Side-chain edits in a nanobody designed against a Streptomyces DUF7739 domain-containing protein

Target: MGWTISHGTPTGAPTTRSYNWIGTVAENLANALTSRDWALLRPVFNRGSGDPFDISPDGARTTAALLRQAAESGLMTPETAKDARLLADAADRAATVGHLWQWS

Starting nanobody: QVQLVESGGGLVQVGGSLRLSCVVSGSVSNILWMGWYRQAPGKRREMVADISVNNLEIYAGSVKGRFTISRDNAKKTSYLQMNNVKPEDTGVYYCRLEASGEYWGQGTQVTVSS

The predicted pose of the binder on its target:
């Protein structure tokens, strides 16, 4: 079971990520960010349910910035830092086209 | 003491619009999220929309494109603009604040009728 992450355009292919993959990234983010910055991301990454949700284009840009900050910190494993940058790229694509960043 | 005071609930026709407001009164520090949750009879309380202090907006998929959350920092107020309402939007809407603690309003009833 996992998330389908997209920005709803024909040019943006959806990406499927397992709950375990997202959970591993989330654990590393929590360790790499300040408690305040993690609290600003936690509702995206640690929701406790599989209910679909959307993030505004500006929110996706903000999320990408925090993901890159964590990836640049030196406090994530190299693989989870790479994974965080992949998610940041997806969030930035949604923001750039002005579409909702969709998790379903 | 921190209180969340909700307003704007009531009866609205299908396809109509309604605007909910939530004002934070009292002293609170370190506001992180202001949000709206709803609960219909026999259902779990669910997130409808959430907005962070840095304007990250999250919406339930069920309200996609119909609801907009916003906030006014000077007034310590969040707003939920509900457009094109549907019968399934009927329920009690609760304001939530995450800061140094978690706070909830008492809820305001929204009823969508034909």
């Amino acid at each position: 079971m996992g998330w389908t992450i997209s920005h709803g355009t024909p040019t943006g292919a959806p990406t499927t990520r397992s709950y375990n993959w997202i959970g591993t990234v989330a654990e590393n983010l929590a360790n790499a960010l300040t408690s305040r910055d993690w609290a600003l991301l936690r509702p995206v990454f640690n929701r406790g349910s599989g209910d679909p949700f959307d993030i505004s284009p500006d929110g996706a840009r903000t999320t990408a910035a925090l993901l890159r900050q964590a990836a640049e910190s030196g406090l994530m494993t190299p693989e989870t830092a790479k994974d965080a940058r992949l998610l940041a790229d997806a969030a930035d694509r949604a923001a750039t086209v002005g579409h909702l960043w969709q998790w379903s | 003491q921190v209180q969340l005071v909700e307003s704007g609930g009531g009866l609205v026709q299908v396809g109509g619009s309604l605007r909910l407001s939530c004002v934070v009164s009292g002293s609170v520090s370190n506001i992180l999220w202001m949000g709206w949750y709803r609960q219909a009879p026999g259902k779990r309380r669910e997130m409808v929309a959430d907005i962070s202090v840095n304007n990250l907006e999250i919406y339930a998929g069920s309200v996609k494109g119909r609801f907009t959350i916003s906030r006014d920092n000077a007034k310590k107020t969040s707003y939920l603009q509900m457009n094109n309402v549907k019968p399934e939007d009927t329920g009690v809407y609760y304001c939530r604040l995450e800061a140094s603690g978690e706070y909830w309003g008492q809820g305001t009833q929204v009823t969508v009728s034909s």

The site combines helical target residues (Arg36, Ala39 to Val44, Asp58, Gly59, Thr62, Thr63), strand residues including Phe53 to Ile55, and loop residues such as Pro52 and Ser56. The binder's CDR1 lies on the first helical stretch, while CDR2 runs alongside the strand. All structures and binding effects described here are predicted by computation, not measured. Numbering is sequential along each chain rather than by an antibody scheme, and residues belong to the binder unless assigned to the target.

The first step, on the starting design, is p.Ile58Phe in CDR2, where isoleucine packs against target Pro43 and Phe53. The variant's predicted hold is far looser. No reliable pose emerges, but the ring may be too large for the space between helix and strand.

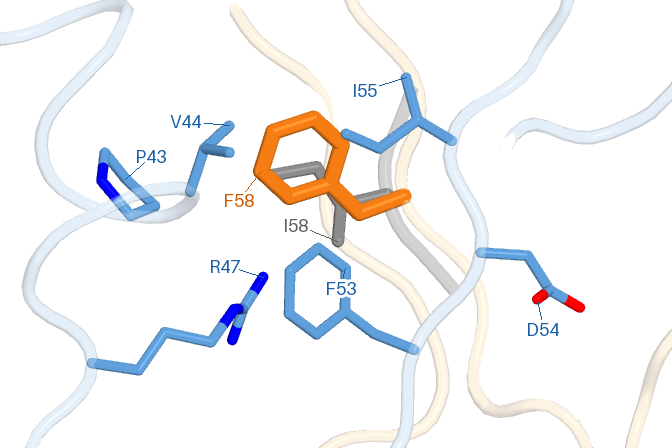
Binder p.Ile58Phe beside target Pro43, Phe53 and Ile55, with the old side chain gray, the new one orange and target residues blue. Here and below, any dashes link polar atoms that lie close in one sampled model; the text counts only contacts that most of the models share.

The next step pairs p.Ile58His, at that same contact, with p.Tyr59Trp, where tyrosine makes a backbone-to-backbone hydrogen bond with target Asp54. Predicted binding falls sharply. The pose is uncertain; a ring at 58 is again a suspect, although tryptophan may contribute.

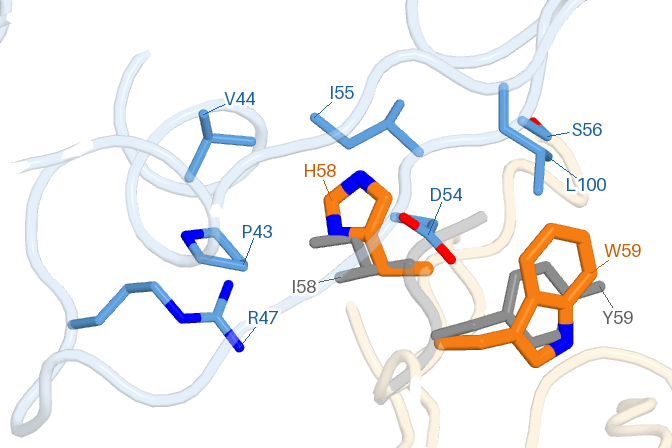
Binder p.Ile58His and p.Tyr59Trp with target Pro43, Asp54 and Ile55.

The edit p.Tyr59Phe removes only the hydroxyl from the residue bonded to target Asp54. This binder is predicted to outperform the starting design and becomes the current lead. The backbone bond is unchanged, so the contacts do not explain the gain.

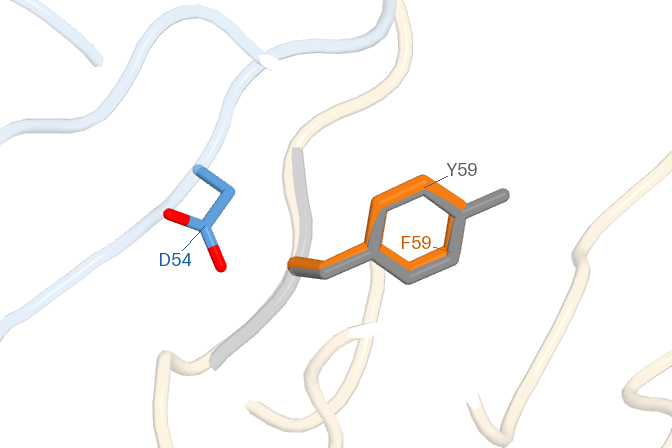
Binder p.Tyr59Phe beside target Asp54.

Two CDR2 edits follow, p.Ser52Arg and p.Leu56Ile. The serine grazes target Leu40, and the leucine rests on target Gly59. The pair is strongly unfavorable for predicted binding. The variant cannot be placed confidently; a long, charged arginine may suit this nonpolar patch poorly, but the edits are not separated.

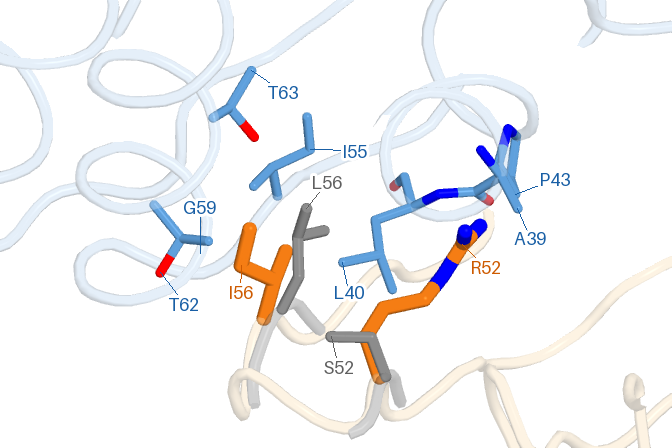
Binder p.Ser52Arg and p.Leu56Ile, overlaid on the earlier design's pose, with target Leu40, Pro43 and Gly59.

Next, p.Asn54Asp alters a CDR2 residue in slight contact with target Arg36, Leu40 and Thr62, while p.Phe59Tyr restores the hydroxyl near target Asp54. The modelled hold is looser than the current lead's. Binder Asp54 forms a salt bridge with target Arg36, and the backbone bond at 59 persists. The returning tyrosine could account for the loss, leaving the bridge's value unclear.

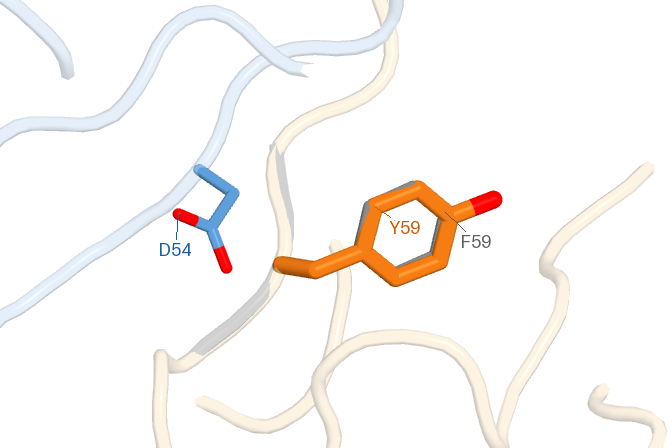
Binder p.Phe59Tyr next to target Asp54.

The following step combines p.Leu56Phe and p.Glu57Gln. Leucine touches only target Gly59; glutamate packs on target Ser56 and pairs with its backbone. Predicted binding rises, and both edits enter the current lead. Phe56 reaches target Val44, Ile55, Gly59 and Thr62, Gln57 adds a hydrogen bond to target Ser56, and Leu32 shifts from target Arg36 to Ala39. Broader nonpolar burial and one less negative charge near the target's aspartates could both help.

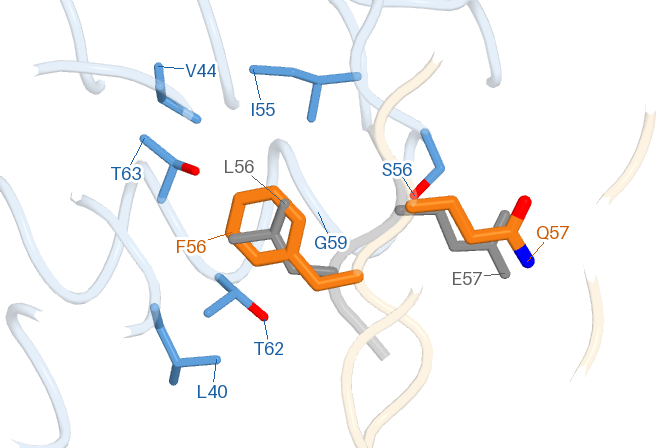
Binder p.Leu56Phe and p.Glu57Gln among target Val44, Ile55, Ser56, Gly59 and Thr62.

The edit p.Phe59Tyr now comes alone, at the backbone pairing with target Asp54. The variant is predicted to underperform the current lead. That pairing survives, so the preference for phenylalanine recurs without a visible cause in the contacts.

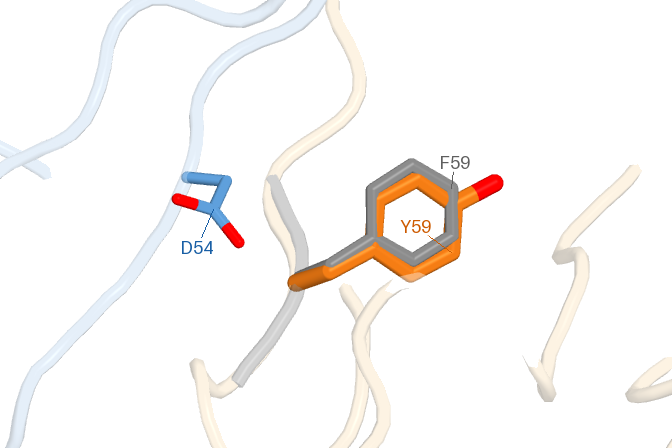
Binder p.Phe59Tyr shown with target Asp54.

In the next step, p.Trp33Ile replaces a CDR1 tryptophan that bonds to the backbone of target Ala39 and covers target Leu40 and Pro43, while p.Ser52Ile enlarges the serine near target Leu40. The combination is neutral for predicted binding and is not kept. Ile33 retains only target Pro43, and Leu32 leaves target Leu40. However, Ile52 packs on both of those residues and Asn55 gains contacts with target Ser56 and Asp58, plausibly compensating.

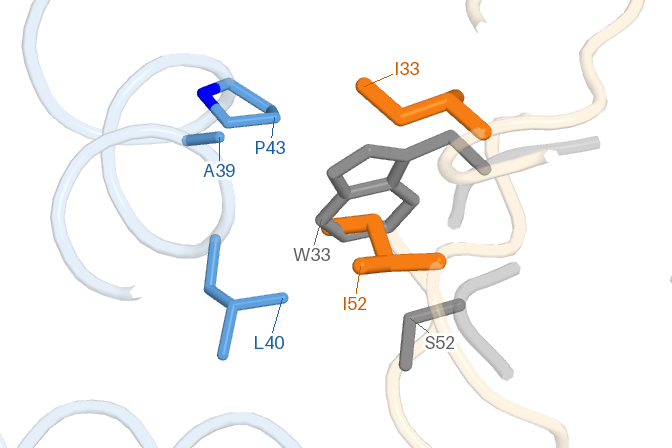
Binder p.Trp33Ile and p.Ser52Ile against target Ala39, Leu40 and Pro43.

The reversion p.Phe56Leu removes the ring spanning target Val44, Ile55, Gly59 and Thr62. The computed hold is looser. Leucine reaches only target Gly59, Gln57 loses its added hydrogen bond, and Leu32 returns to target Arg36. Phenylalanine therefore contributes in its own right, probably by filling the space between the helices.

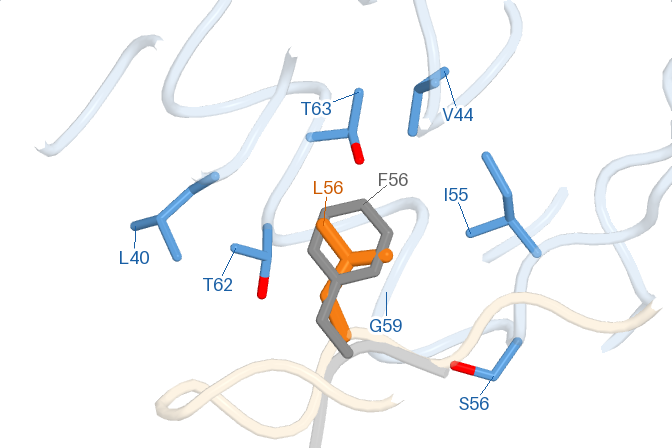
Binder p.Phe56Leu with target Val44, Ile55, Gly59 and Thr62.

The edits p.Gln57His and p.Ile58Arg replace the glutamine lying on target Ser56 and the isoleucine against target Pro43 and Phe53. Predicted binding drops steeply. No dependable pose is available. Bulk and charge at 58 are a plausible cause, though the histidine cannot be excluded.

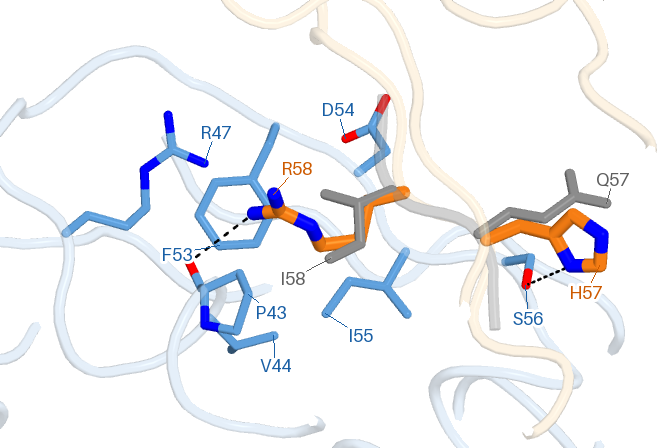
Binder p.Gln57His and p.Ile58Arg near target Pro43, Arg47, Phe53 and Ser56.

Next come p.Phe59Ile, at the backbone bond to target Asp54, and p.Glu98Ile, at a CDR3 salt bridge with target Arg42. This binder is predicted to perform like the current lead, which stays. Ile59 keeps the backbone bond, Ile98 makes no stable contact, and framework Lys64 trades a hydrogen bond with target Gln102 for a salt bridge with target Asp54. Neither the ring nor the original bridge appears essential, although opposing effects may cancel.

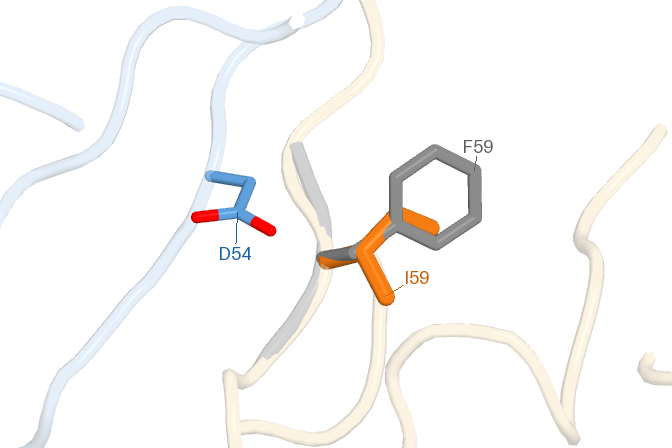
Binder p.Phe59Ile alongside target Asp54.

The edit p.Gln57Ser shortens a residue that both hydrogen-bonds to and packs on target Ser56. It is unfavorable for predicted binding. Serine preserves the hydrogen bonds but loses the packing, suggesting that side-chain reach matters here.

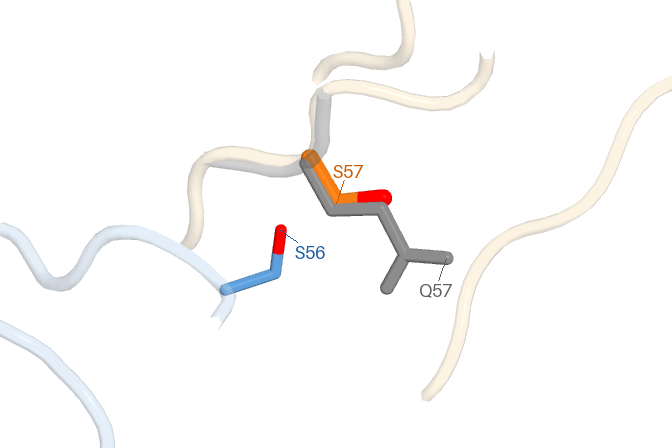
Binder p.Gln57Ser beside target Ser56.

With p.Asn55Tyr, a ring replaces a CDR2 asparagine that lightly touches target Ser56 and Asp58. The predicted hold is looser. Tyrosine only brushes target Ser56, so its bulk apparently buys no packing while giving up a polar approach to the aspartate.

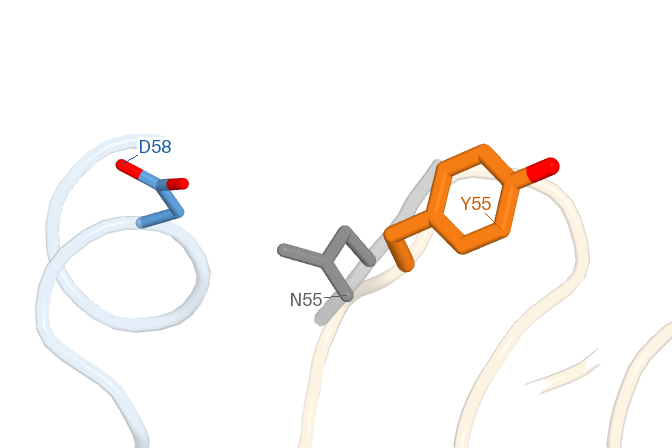
Binder p.Asn55Tyr near target Asp58.

The pair p.Phe56Val and p.Ile58Val shrinks the ring between the target helices and the isoleucine on target Pro43 and Phe53. Modelled binding falls. Val56 keeps only target Gly59 and Thr62, Val58 exchanges target Pro43 for Ile55, and framework Met47 meets target Arg47. As with leucine, underfilling at 56 is the likely cost.

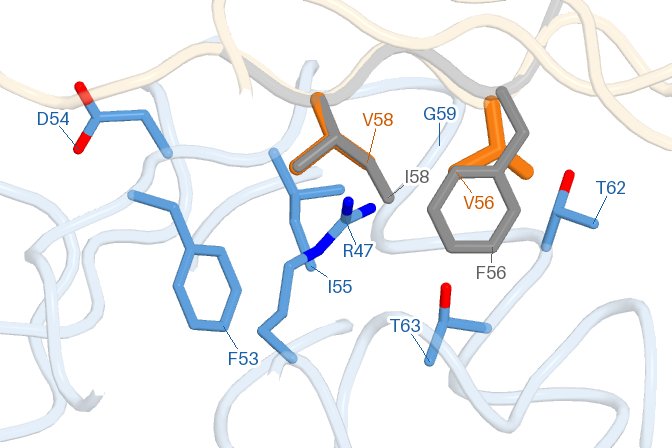
Binder p.Phe56Val and p.Ile58Val with target Phe53, Ile55, Gly59 and Thr62.

Taken alone, p.Ile58Val trims one carbon from the side chain against target Pro43 and Phe53. The variant is predicted to match the current lead and is not adopted. Valine keeps both contacts, and binder Asp50 gains a salt bridge with target Arg42. A smaller branched residue thus seems acceptable, which points to position 56 for the preceding loss.

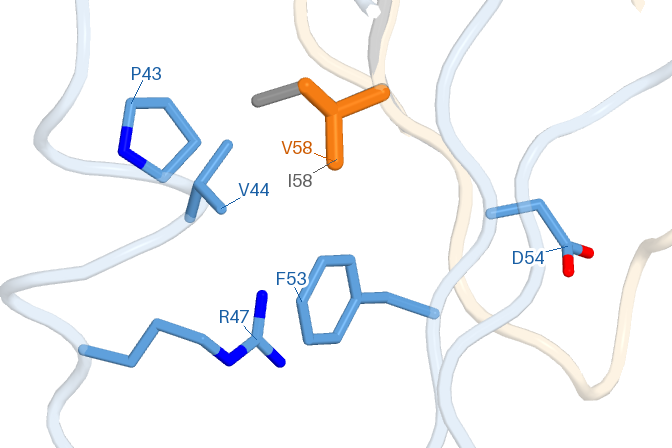
Binder p.Ile58Val beside target Pro43 and Phe53.

Then p.Leu32Tyr changes the CDR1 leucine on target Ala39 and Leu40, and p.Ser52Gly removes the side chain skimming target Leu40. The pair is neutral for predicted binding, leaving the current lead in place. Tyr32 extends its packing to target Arg36, Gly52 has no stable contact, and Val53 meets target Leu40. The extra coverage may be offset by a more flexible loop.

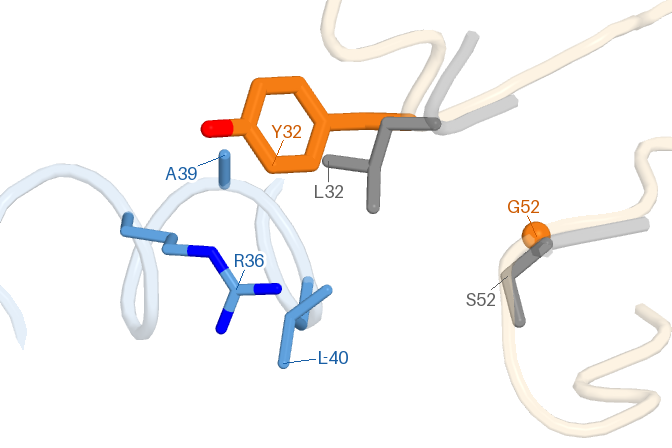
Binder p.Leu32Tyr and p.Ser52Gly with target Arg36, Ala39 and Leu40.

Another step joins p.Ser52Ala, at the light contact with target Leu40, to p.Glu98Trp, at the salt bridge with target Arg42. The predicted hold is firmer, and both edits join the current lead. Ala52 still only grazes target Leu40, Trp98 lightly touches target Ala39 and Arg42, and Asn55 gains a hydrogen bond to target Ser56 and packing on target Asp58. Less polar side chains may shed water more cheaply, but the contacts explain little and neither edit can be credited alone.

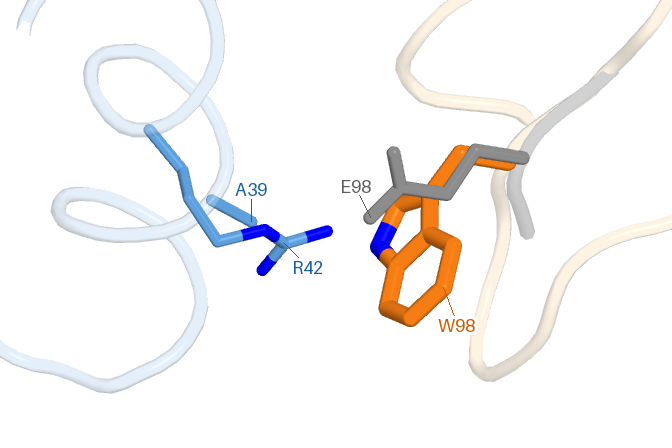
Binder p.Glu98Trp next to target Ala39 and Arg42.

The edits p.Leu32Phe and p.Ala52Pro replace the leucine on target Ala39 and Leu40 and the alanine near target Leu40. Predicted binding falls sharply. Phe32 makes no lasting contact, and Pro52 only skims target Leu40 and Pro43. Trp33 loses target Leu40, Phe56 loses target Leu41, and Asn55 loses its hydrogen bond to target Asp58. Since tyrosine was accommodated at 32, distortion of CDR2 by proline is a reasonable, unproven explanation.

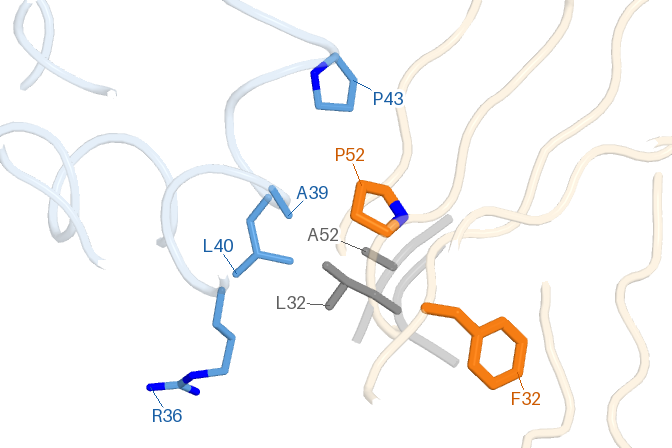
Binder p.Leu32Phe and p.Ala52Pro facing target Arg36, Ala39, Leu40 and Pro43.

The best design overall carries p.Ser52Ala, p.Leu56Phe, p.Glu57Gln, p.Tyr59Phe and p.Glu98Trp. It is predicted to bind far better than the start, with a confidently modelled interface.

Final nanobody: QVQLVESGGGLVQVGGSLRLSCVVSGSVSNILWMGWYRQAPGKRREMVADIAVNNFQIFAGSVKGRFTISRDNAKKTSYLQMNNVKPEDTGVYYCRLWASGEYWGQGTQVTVSS

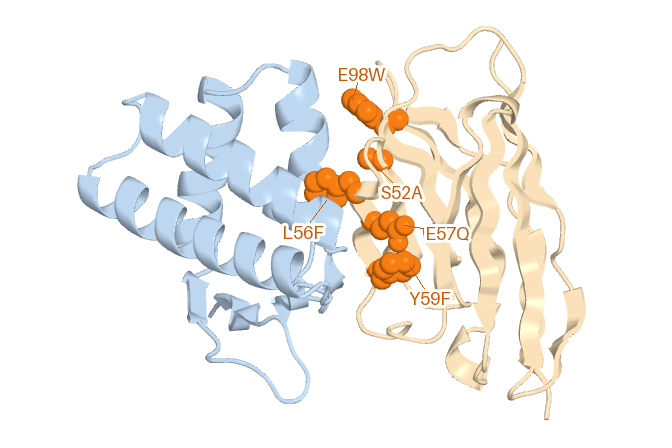
The whole final complex, with the target pale blue, the binder pale orange and side chains that differ from the start as orange spheres.

Against this target, the predictions favor a CDR2 that pairs its backbone with the target's, through positions 57 and 59 and framework Gly61, while filling the adjacent nonpolar surface. Position 56 does best with phenylalanine, which in the final model covers target Leu40, Leu41, Val44, Gly59 and Thr62. Position 58 suits a compact branched side chain, isoleucine or valine, against target Pro43 and Phe53. Glutamine is preferred to serine at 57, phenylalanine to tyrosine at 59, and asparagine to tyrosine at 55. Leu32 and Trp33 cover target Ala39, Leu40 and Pro43, although both can be replaced when position 52 also changes. Alanine at 52 and tryptophan at 98 are supported only as a pair.

The predictions argue against smaller side chains at 56 and phenylalanine at 58 and, on evidence from paired edits only, against histidine or arginine at 58 and arginine or proline at 52. No variant that adds a salt bridge is predicted to improve binding, so close packing appears the better guide at this site.